User: A glutamine in one loop of my target, a PemK/MazF family toxin from a type II toxin-antitoxin system of Cyanophyceae, is surrounded by residues of a nanobody binder.

Target: MESNLITRGYPRQGEIFLCRALRQLGDTKKRPVVVVSLDLRNELSDSVIVVPFTSNLTGINNPTRILIAAGEGGLQADSLAVCENVSALRQIFLEQGPYGQISRESLERIQIGIQLAIAVY

Starting nanobody: QVQLVESGGGLVQAGGSLRLSCAASGSISVGNNAGWYRQAPGKQRDFLAVIQDSDSTNYADSVKGRFTISRDNAKNTAYLQMNSLKVEDTAVYYCAAPDKDFDGPDYWGQGTQVTVSS

Here is the predicted structure of the unmutated complex.
């Protein structure tokens, strides 16, 4: 890794980054994540709150999984935002990006998916 | 040994056309997903076009109807045909492709400059 790898600044809500392995031992894969935490929090903290994507669409009918089309936010495949896997992440693990920002509508659907994943009704 | 190499950039008059190429080597395959992005000075990188392994394509609204992504799997090369170029299309153009597991734009080229003059 070269001395010019690190992009300065803070992530914005709705932006998509590639993230080094999320909590898996031996996982060499990077995966897209969307920043769901507020801009002010992202500016003032060394961490963000993210939702990862999967291009495996078998869970598409799960209400905590939100379909985002290829191209939106810079995604290269139709993908599910896996809201039940919402996680805190140190910003240094956002290795590449942002590649785009999802629409307000998509962000709102993801926010509802997170509420469903953690809510008791 | 893994590389994406963009070519075909240059200076063009507004209204003109350019065709960009992105040659992939090593374990990268454009037969998986491939995408084109651009970055103007002082701006964030913008998504332009993607082609999925199914040949389904999607475009940013700003280029829809003017730009076309395609690929030639035998040459392991993706293309961006750019027509009706505008001064605001001036940027460095990058191609990107996922690792063989296609989770995101994991590999990037060095970029090719496109300059559109009025």
């Amino acid at each position: 890794m070269e001395s010019n790898l690190i992009t300065r600044g803070y992530p914005r809500q709705g932006e998509i980054f590639l993230c080094r392995a999320l909590r898996q031992l031996g996982d060499t894969k990077k995966r897209p994540v969307v920043v769901v935490s507020l801009d002010l929090r992202n500016e003032l903290s060394d961490s963000v709150i993210v939702v990862p994507f999967t291009s495996n669409l078998t869970g598409i009918n799960n209400p905590t999984r939100i379909l985002i089309a290829a191209g939106e936010g810079g995604l290269q495949a139709d993908s599910l935002a896996v809201c039940e896997n919402v996680s805190a992440l140190r910003q240094i693990f956002l290795e590449q990006g942002p590649y785009g920002q999802i629409s307000r509508e998509s962000l709102e659907r993801i926010q509802i998916g997170i509420q469903l994943a953690i809510a008791v009704y | 040994q893994v590389q994406l190499v963009e070519s075909g950039g240059g200076l063009v008059q507004a209204g003109g056309s350019l065709r960009l190429s992105c040659a992939a080597s090593g374990s990268i395959s454009v037969g998986n997903n491939a995408g084109w992005y651009r970055q103007a000075p002082g701006k964030q990188r913008d998504f332009l076009a993607v082609i999925q392994d199914s040949d389904s394509t999607n475009y940013a609204d700003s280029v829809k109807g003017r730009f076309t992504i395609s690929r030639d799997n035998a040459k392991n090369t993706a293309y961006l045909q750019m027509n009706s170029l505008k001064v605001e299309d001036t940027a460095v153009y990058y191609c990107a492709a996922p690792d063989k597991d296609f989770d995101g734009p994991d590999y990037w080229g060095q970029g090719t400059q496109v300059t559109v003059s009025s």

Model: That is target Q76, numbering each chain sequentially rather than by an antibody scheme. Binder N33, Y37 and A96 hydrogen-bond to it, while V50 and P105 rest against it. All structures and binding changes here are computed, not measured. Each variant is compared with the template, the best design so far.

User: Assess whether N33F damages binding.

Model: It does; predicted binding suffers badly. In CDR1, N33 lies against target Q76 and hydrogen-bonds to its backbone. With phenylalanine, the binder has no reliable placement. The ring cannot make that bond and may be too large for the space.

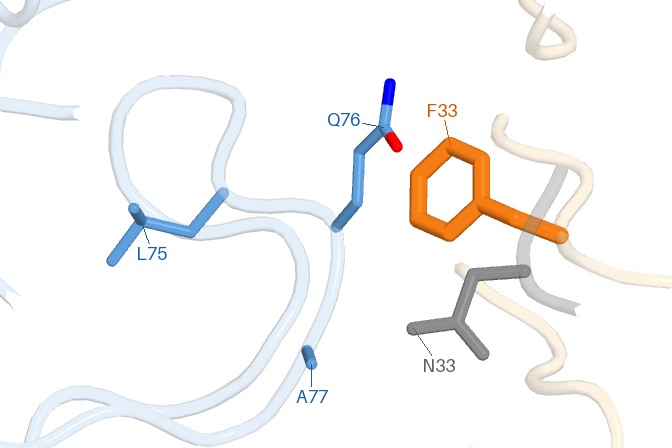
N33F near target L75, Q76 and A77, with the old side chain gray, the new one orange and target residues blue. Here and below, any dashes link polar atoms that lie close in one sampled model; the discussion ignores those that don't recur across predictions.

User: What is the expected outcome of G31I?

Model: Binding is likely comparable to the template's. Neither glycine nor isoleucine makes lasting contact with the target from this CDR1 position. A hydrogen bond appears between binder Q44 and target R8 without evident benefit, and the edit is not kept.

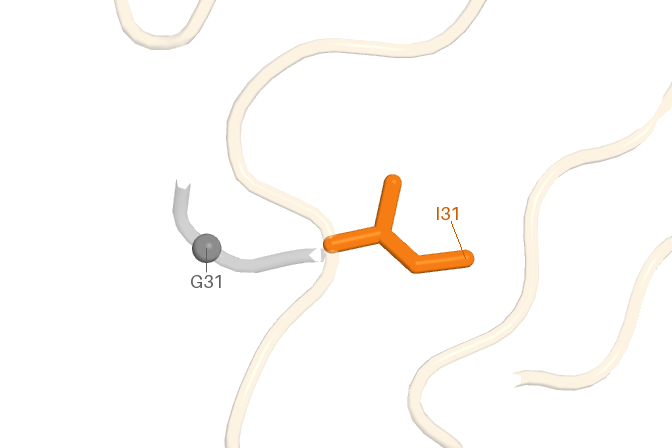
G31I, with no target residue close enough to draw.

User: Does P105T reduce predicted affinity?

Model: Yes, modelled affinity drops sharply. P105 in CDR3 nestles against target L18, Q76 and Y99, whereas the threonine variant cannot be positioned with confidence. Proline probably supplies both a nonpolar surface and a loop constraint that threonine cannot match.

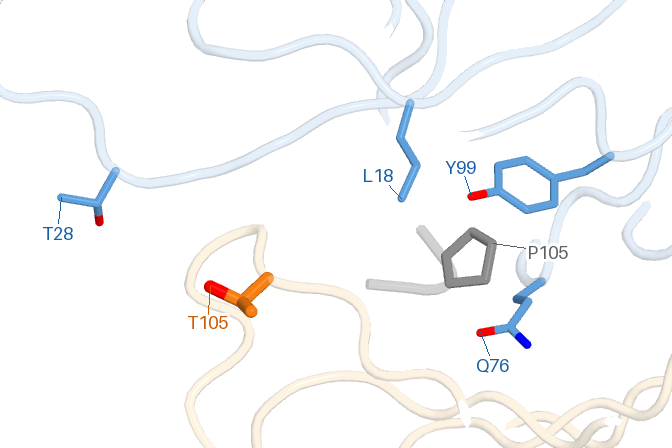
P105T laid onto the template's pose, with target L18, T28, Q76 and Y99.

User: Is the N58S variant a weaker or stronger partner?

Model: Weaker, the prediction suggests. N58 in CDR2 sits against target A70, and serine trades that packing for a hydrogen bond to the A70 backbone. The bond apparently does not repay the contact lost by shortening the side chain.

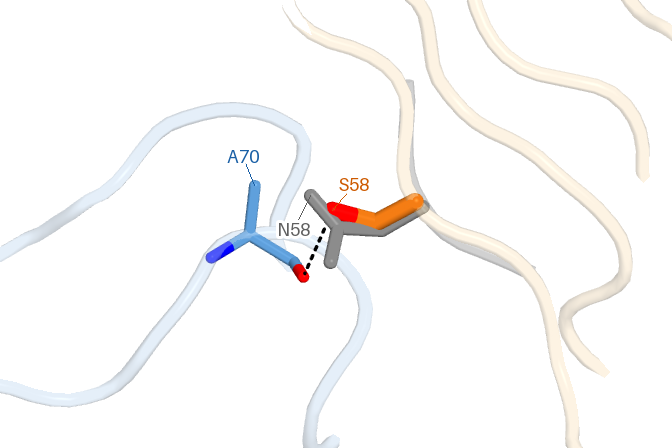
N58S beside target A70.

User: Verdict on D103P?

Model: Predicted to be beneficial, so this variant becomes the template. The CDR3 aspartate only grazes target P32 and S55. Proline fits against target P32, T54, S55, L75, A77 and S79, and its backbone hydrogen-bonds to that of Q76. The backbone of binder D101 also gains a bond to target S55. A compact, uncharged ring seems to suit this partly nonpolar pocket, where burying a carboxylate would be costly.

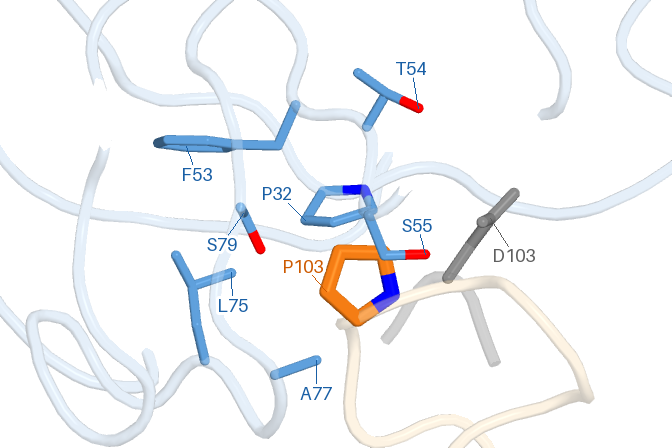
D103P among target P32, F53, T54, S55, L75, A77 and S79.

User: Assess whether N58D harms binding.

Model: It does; binding is expected to suffer greatly. Asparagine's contact with target A70 gives way to an uncertain placement of the whole binder. Aspartate has nearly the same shape, so the likely cause is its negative charge or the loss of the amide's hydrogen-bond donor.

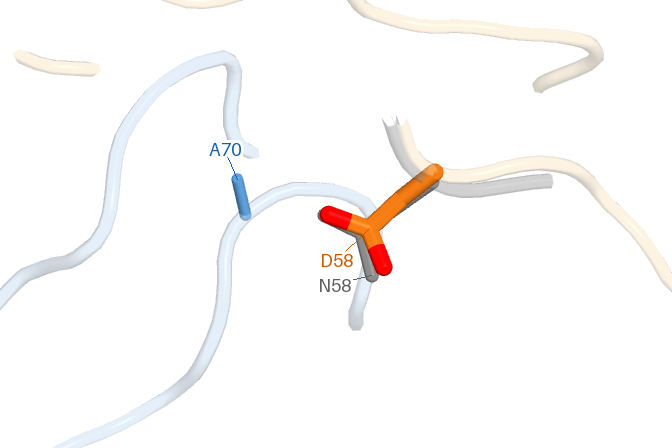
N58D beside target A70.

User: How is N58M expected to compare with the template?

Model: Binding is likely much impaired. Methionine could in principle pack against target A70 as asparagine does, yet no dependable complex emerges. Taken with serine and aspartate, this suggests that the position prefers a neutral amide of asparagine's size.

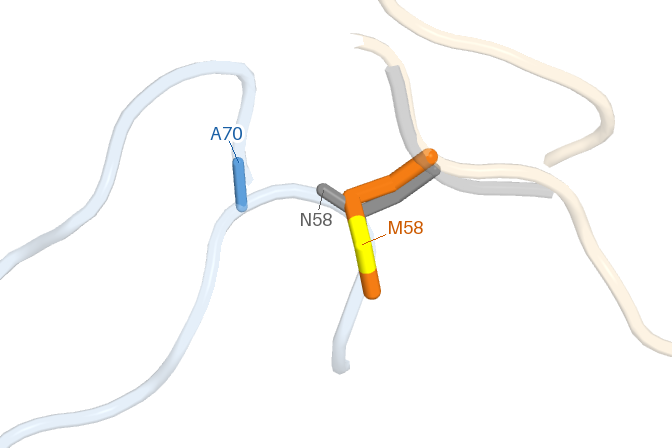
N58M beside target A70.

User: Does G35S lower the modelled affinity?

Model: Yes, it is predicted to fall steeply. G35 in CDR1 just brushes target Q76, and the serine variant finds no convincing binding arrangement. So light a contact explains little, though there may be no room here for a side chain.

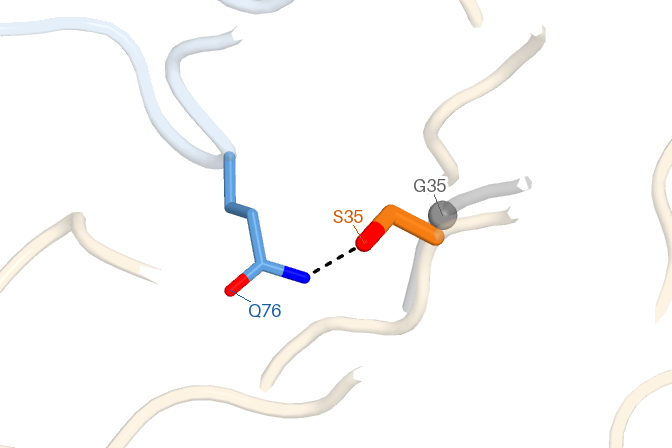
G35S near target Q76.

User: Does A34M make a weaker or stronger partner?

Model: Stronger, by prediction, and the edit joins D103P in the template. Alanine and methionine both make only glancing contact with target Q76 from CDR1, and binder Y37 loses its hydrogen bond to that glutamine. The contacts do not explain the gain. Methionine might improve packing inside the nanobody.

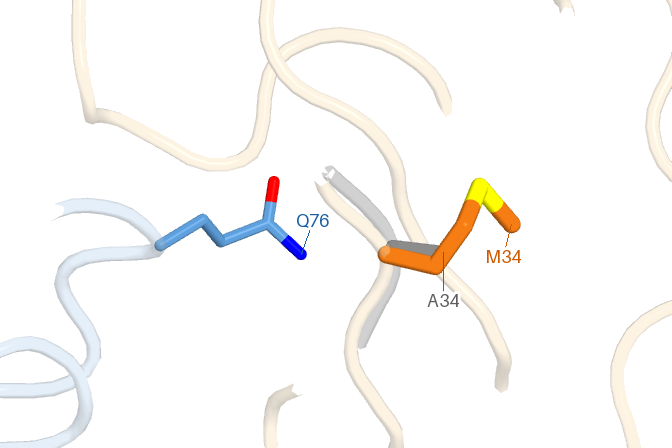
A34M near target Q76.

User: Verdict on G35E?

Model: Strongly detrimental in the prediction. Glycine skims target Q76, while glutamate leaves the binder without a trustworthy pose. Since even small, neutral serine fares badly here, crowding or a need for glycine's backbone freedom is a likelier reason than charge alone.

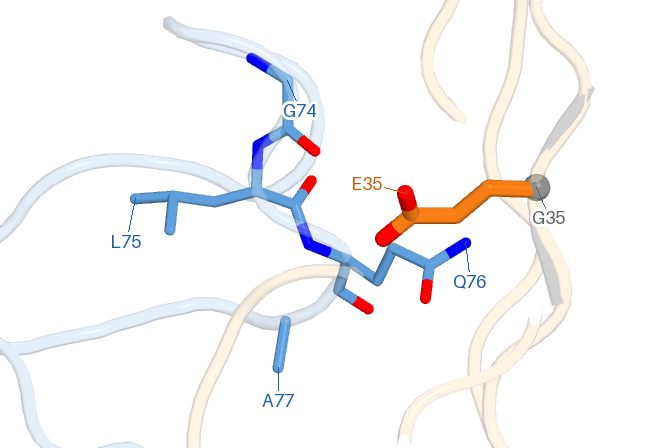
G35E laid onto the template's pose, with target G74, L75, Q76 and A77.

User: Assess whether P103Y damages binding.

Model: It does; computed binding suffers. Tyrosine keeps the backbone bond to target Q76 and the packing with P32 and S55, but loses T54, L75, A77 and S79. Binder N58 also switches from packing against target A70 to bonding with its backbone. The large aromatic ring presumably cannot settle into the pocket as proline does.

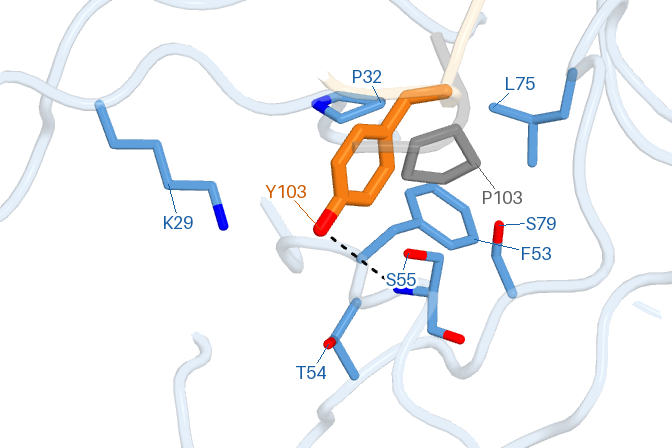
P103Y with target K29, P32, F53, T54, S55, L75 and S79.

User: Report the expected outcome of D106Q.

Model: Binding is likely much improved, and the edit is carried into the template. In CDR3, aspartate leans on target L18, whereas glutamine lies along target K30 and hydrogen-bonds to its backbone. Elsewhere, binder Y37 and R45 gain packing against target Y99, and binder F47 forms a backbone-to-backbone bond with it, although binder P105 loses contact with target Q76. The longer, neutral amide may reach a bond that aspartate cannot, helping the framework settle against the target.

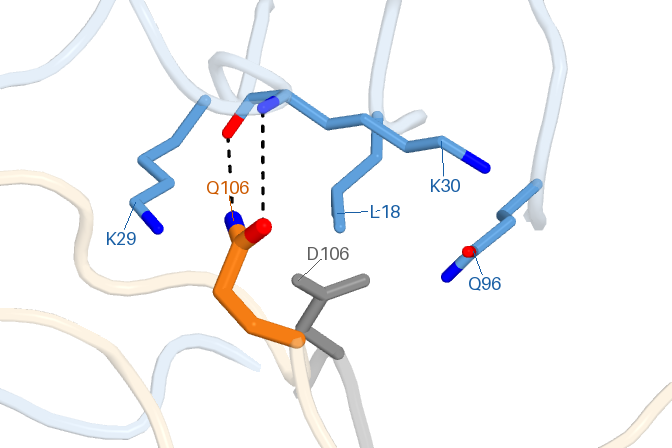
D106Q with target L18, K29, K30 and Q96.

User: Does D101S reduce predicted affinity?

Model: Yes, computed affinity decreases. D101 in CDR3 uses its backbone to hydrogen-bond with target R31, T54 and S55, while serine scarcely reaches S55. Binder P105 regains target Q76, but binder Y37, R45 and F47 lose their hold on target Y99. Because the lost local bonds come from the backbone, aspartate may act by maintaining the loop's shape.

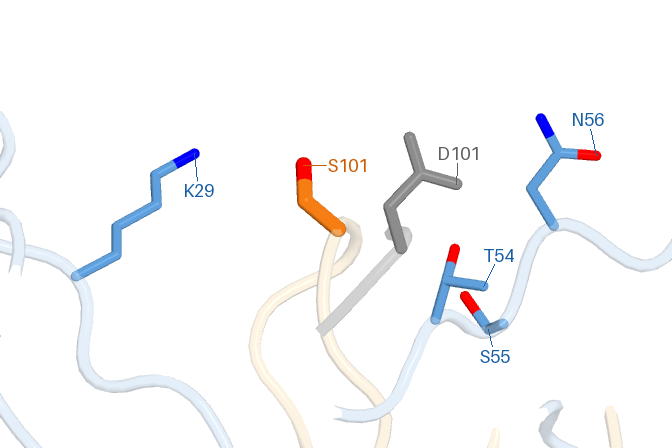
D101S with target K29, T54, S55 and N56.

User: Is the P103T variant a weaker or stronger partner?

Model: Far weaker, as modelled. Threonine retains the backbone bond to target Q76, touches S55, A77 and S79, and adds a hydrogen bond to S79, but gives up P32, F53, T54 and L75. Binder N33 and P105 gain packing with target Q76, and binder D101 forms a salt bridge to target K29. Meanwhile, binder Y37 stops packing against target Q76 and Y99, and binder R45 also leaves Y99. The new contacts seem a poor substitute for proline's fit and rigidity.

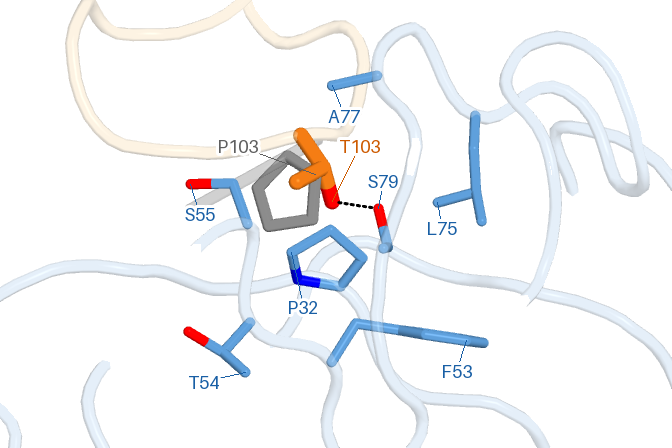
P103T among target P32, F53, T54, S55, L75, A77 and S79.

User: Verdict on G104I?

Model: Predicted to be highly detrimental. This CDR3 glycine lightly touches target L18, P32 and Q76. Isoleucine presses against target L18, P32 and Y99, and the binder shifts. Binder Y37 loses its packing with target Q76 and Y99, and binder Q44 leaves target P98. New contacts form, from binder N33 and Y37 to target Q76 and from binder N58 to target A70, but the added bulk appears to cost more across the interface than it gains.

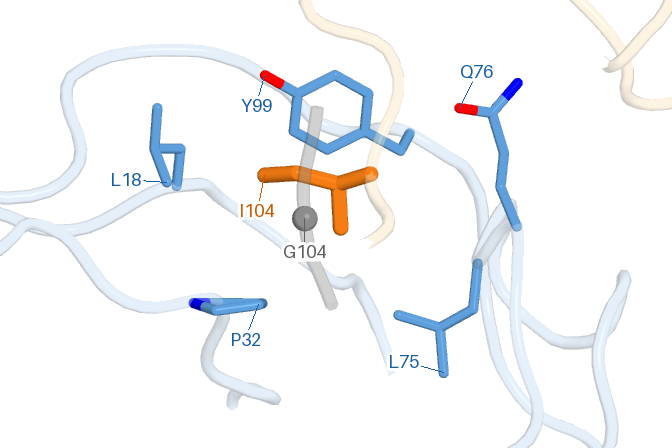
G104I with target L18, P32, L75, Q76 and Y99.

User: Assess whether G35E damages binding now that the template includes D106Q.

Model: It does; predicted binding again suffers severely. Glycine's faint contact with target Q76 is replaced by an arrangement too uncertain to interpret. The apparent need for glycine persists in this template.

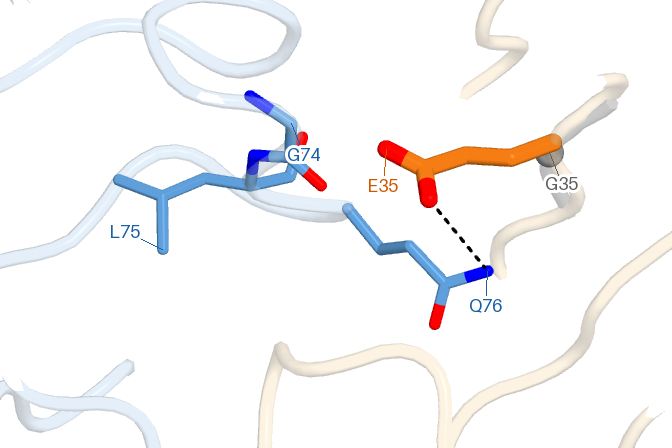
G35E with target G74, L75 and Q76.

User: What outcome is expected for V50Y?

Model: Binding is likely far poorer than the template's. V50 in CDR2 tucks against target A70 and Q76, and the tyrosine variant has no credible docking position. A space that fits valine is probably too tight for an aromatic ring.

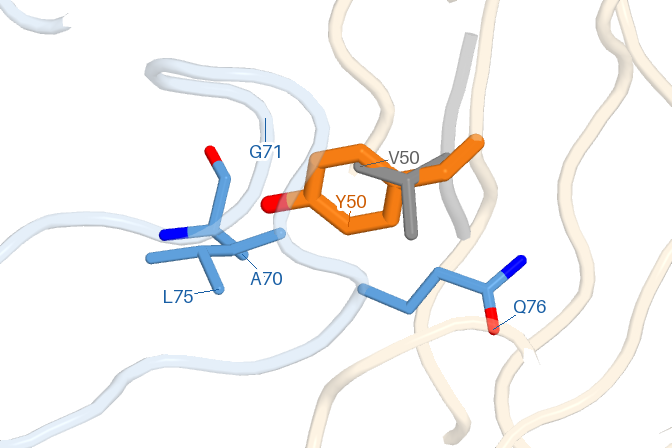
V50Y with target A70, G71, L75 and Q76.

User: Which design is best overall?

Model: The one carrying A34M, D103P and D106Q. It is predicted to bind far better than the starting nanobody, and its interface is modelled with confidence.

Final nanobody: QVQLVESGGGLVQAGGSLRLSCAASGSISVGNNMGWYRQAPGKQRDFLAVIQDSDSTNYADSVKGRFTISRDNAKNTAYLQMNSLKVEDTAVYYCAAPDKDFPGPQYWGQGTQVTVSS

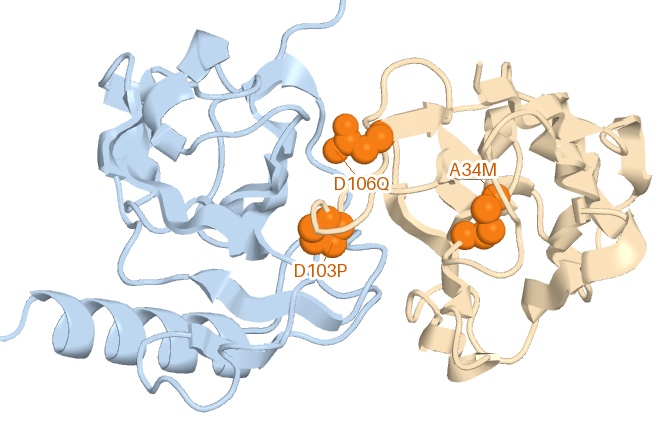
The whole final complex, with the target pale blue, the binder pale orange and the side chains changed by A34M, D103P and D106Q as orange spheres.

User: What does this target want from a binder?

Model: The predictions favor a close fit around target Q76 and its loop. On the binder, that means a hydrogen-bonding asparagine at 33, glycine at 35, compact valine at 50 and neutral asparagine at 58 against target A70. Methionine is preferred to alanine at 34, for uncertain reasons. Binder Q52 also bonds to target D78, though no edit tests it.

In CDR3, they favor aspartate at 101, proline at 103 in the pocket around target P32 and L75, glycine at 104, proline at 105 against target L18 and Y99, and glutamine at 106 reaching the backbone of target K30. Framework residues Y37, R45, F47 and W108, also unedited, gather around target Y99.

The predictions argue against adding bulk at binder positions 33, 35, 50 or 104, replacing either of those prolines, shortening D101, or making position 58 smaller, charged or hydrophobic. An extra hydrogen bond is not enough by itself, since several variants gain one while losing packing and are predicted to bind more weakly.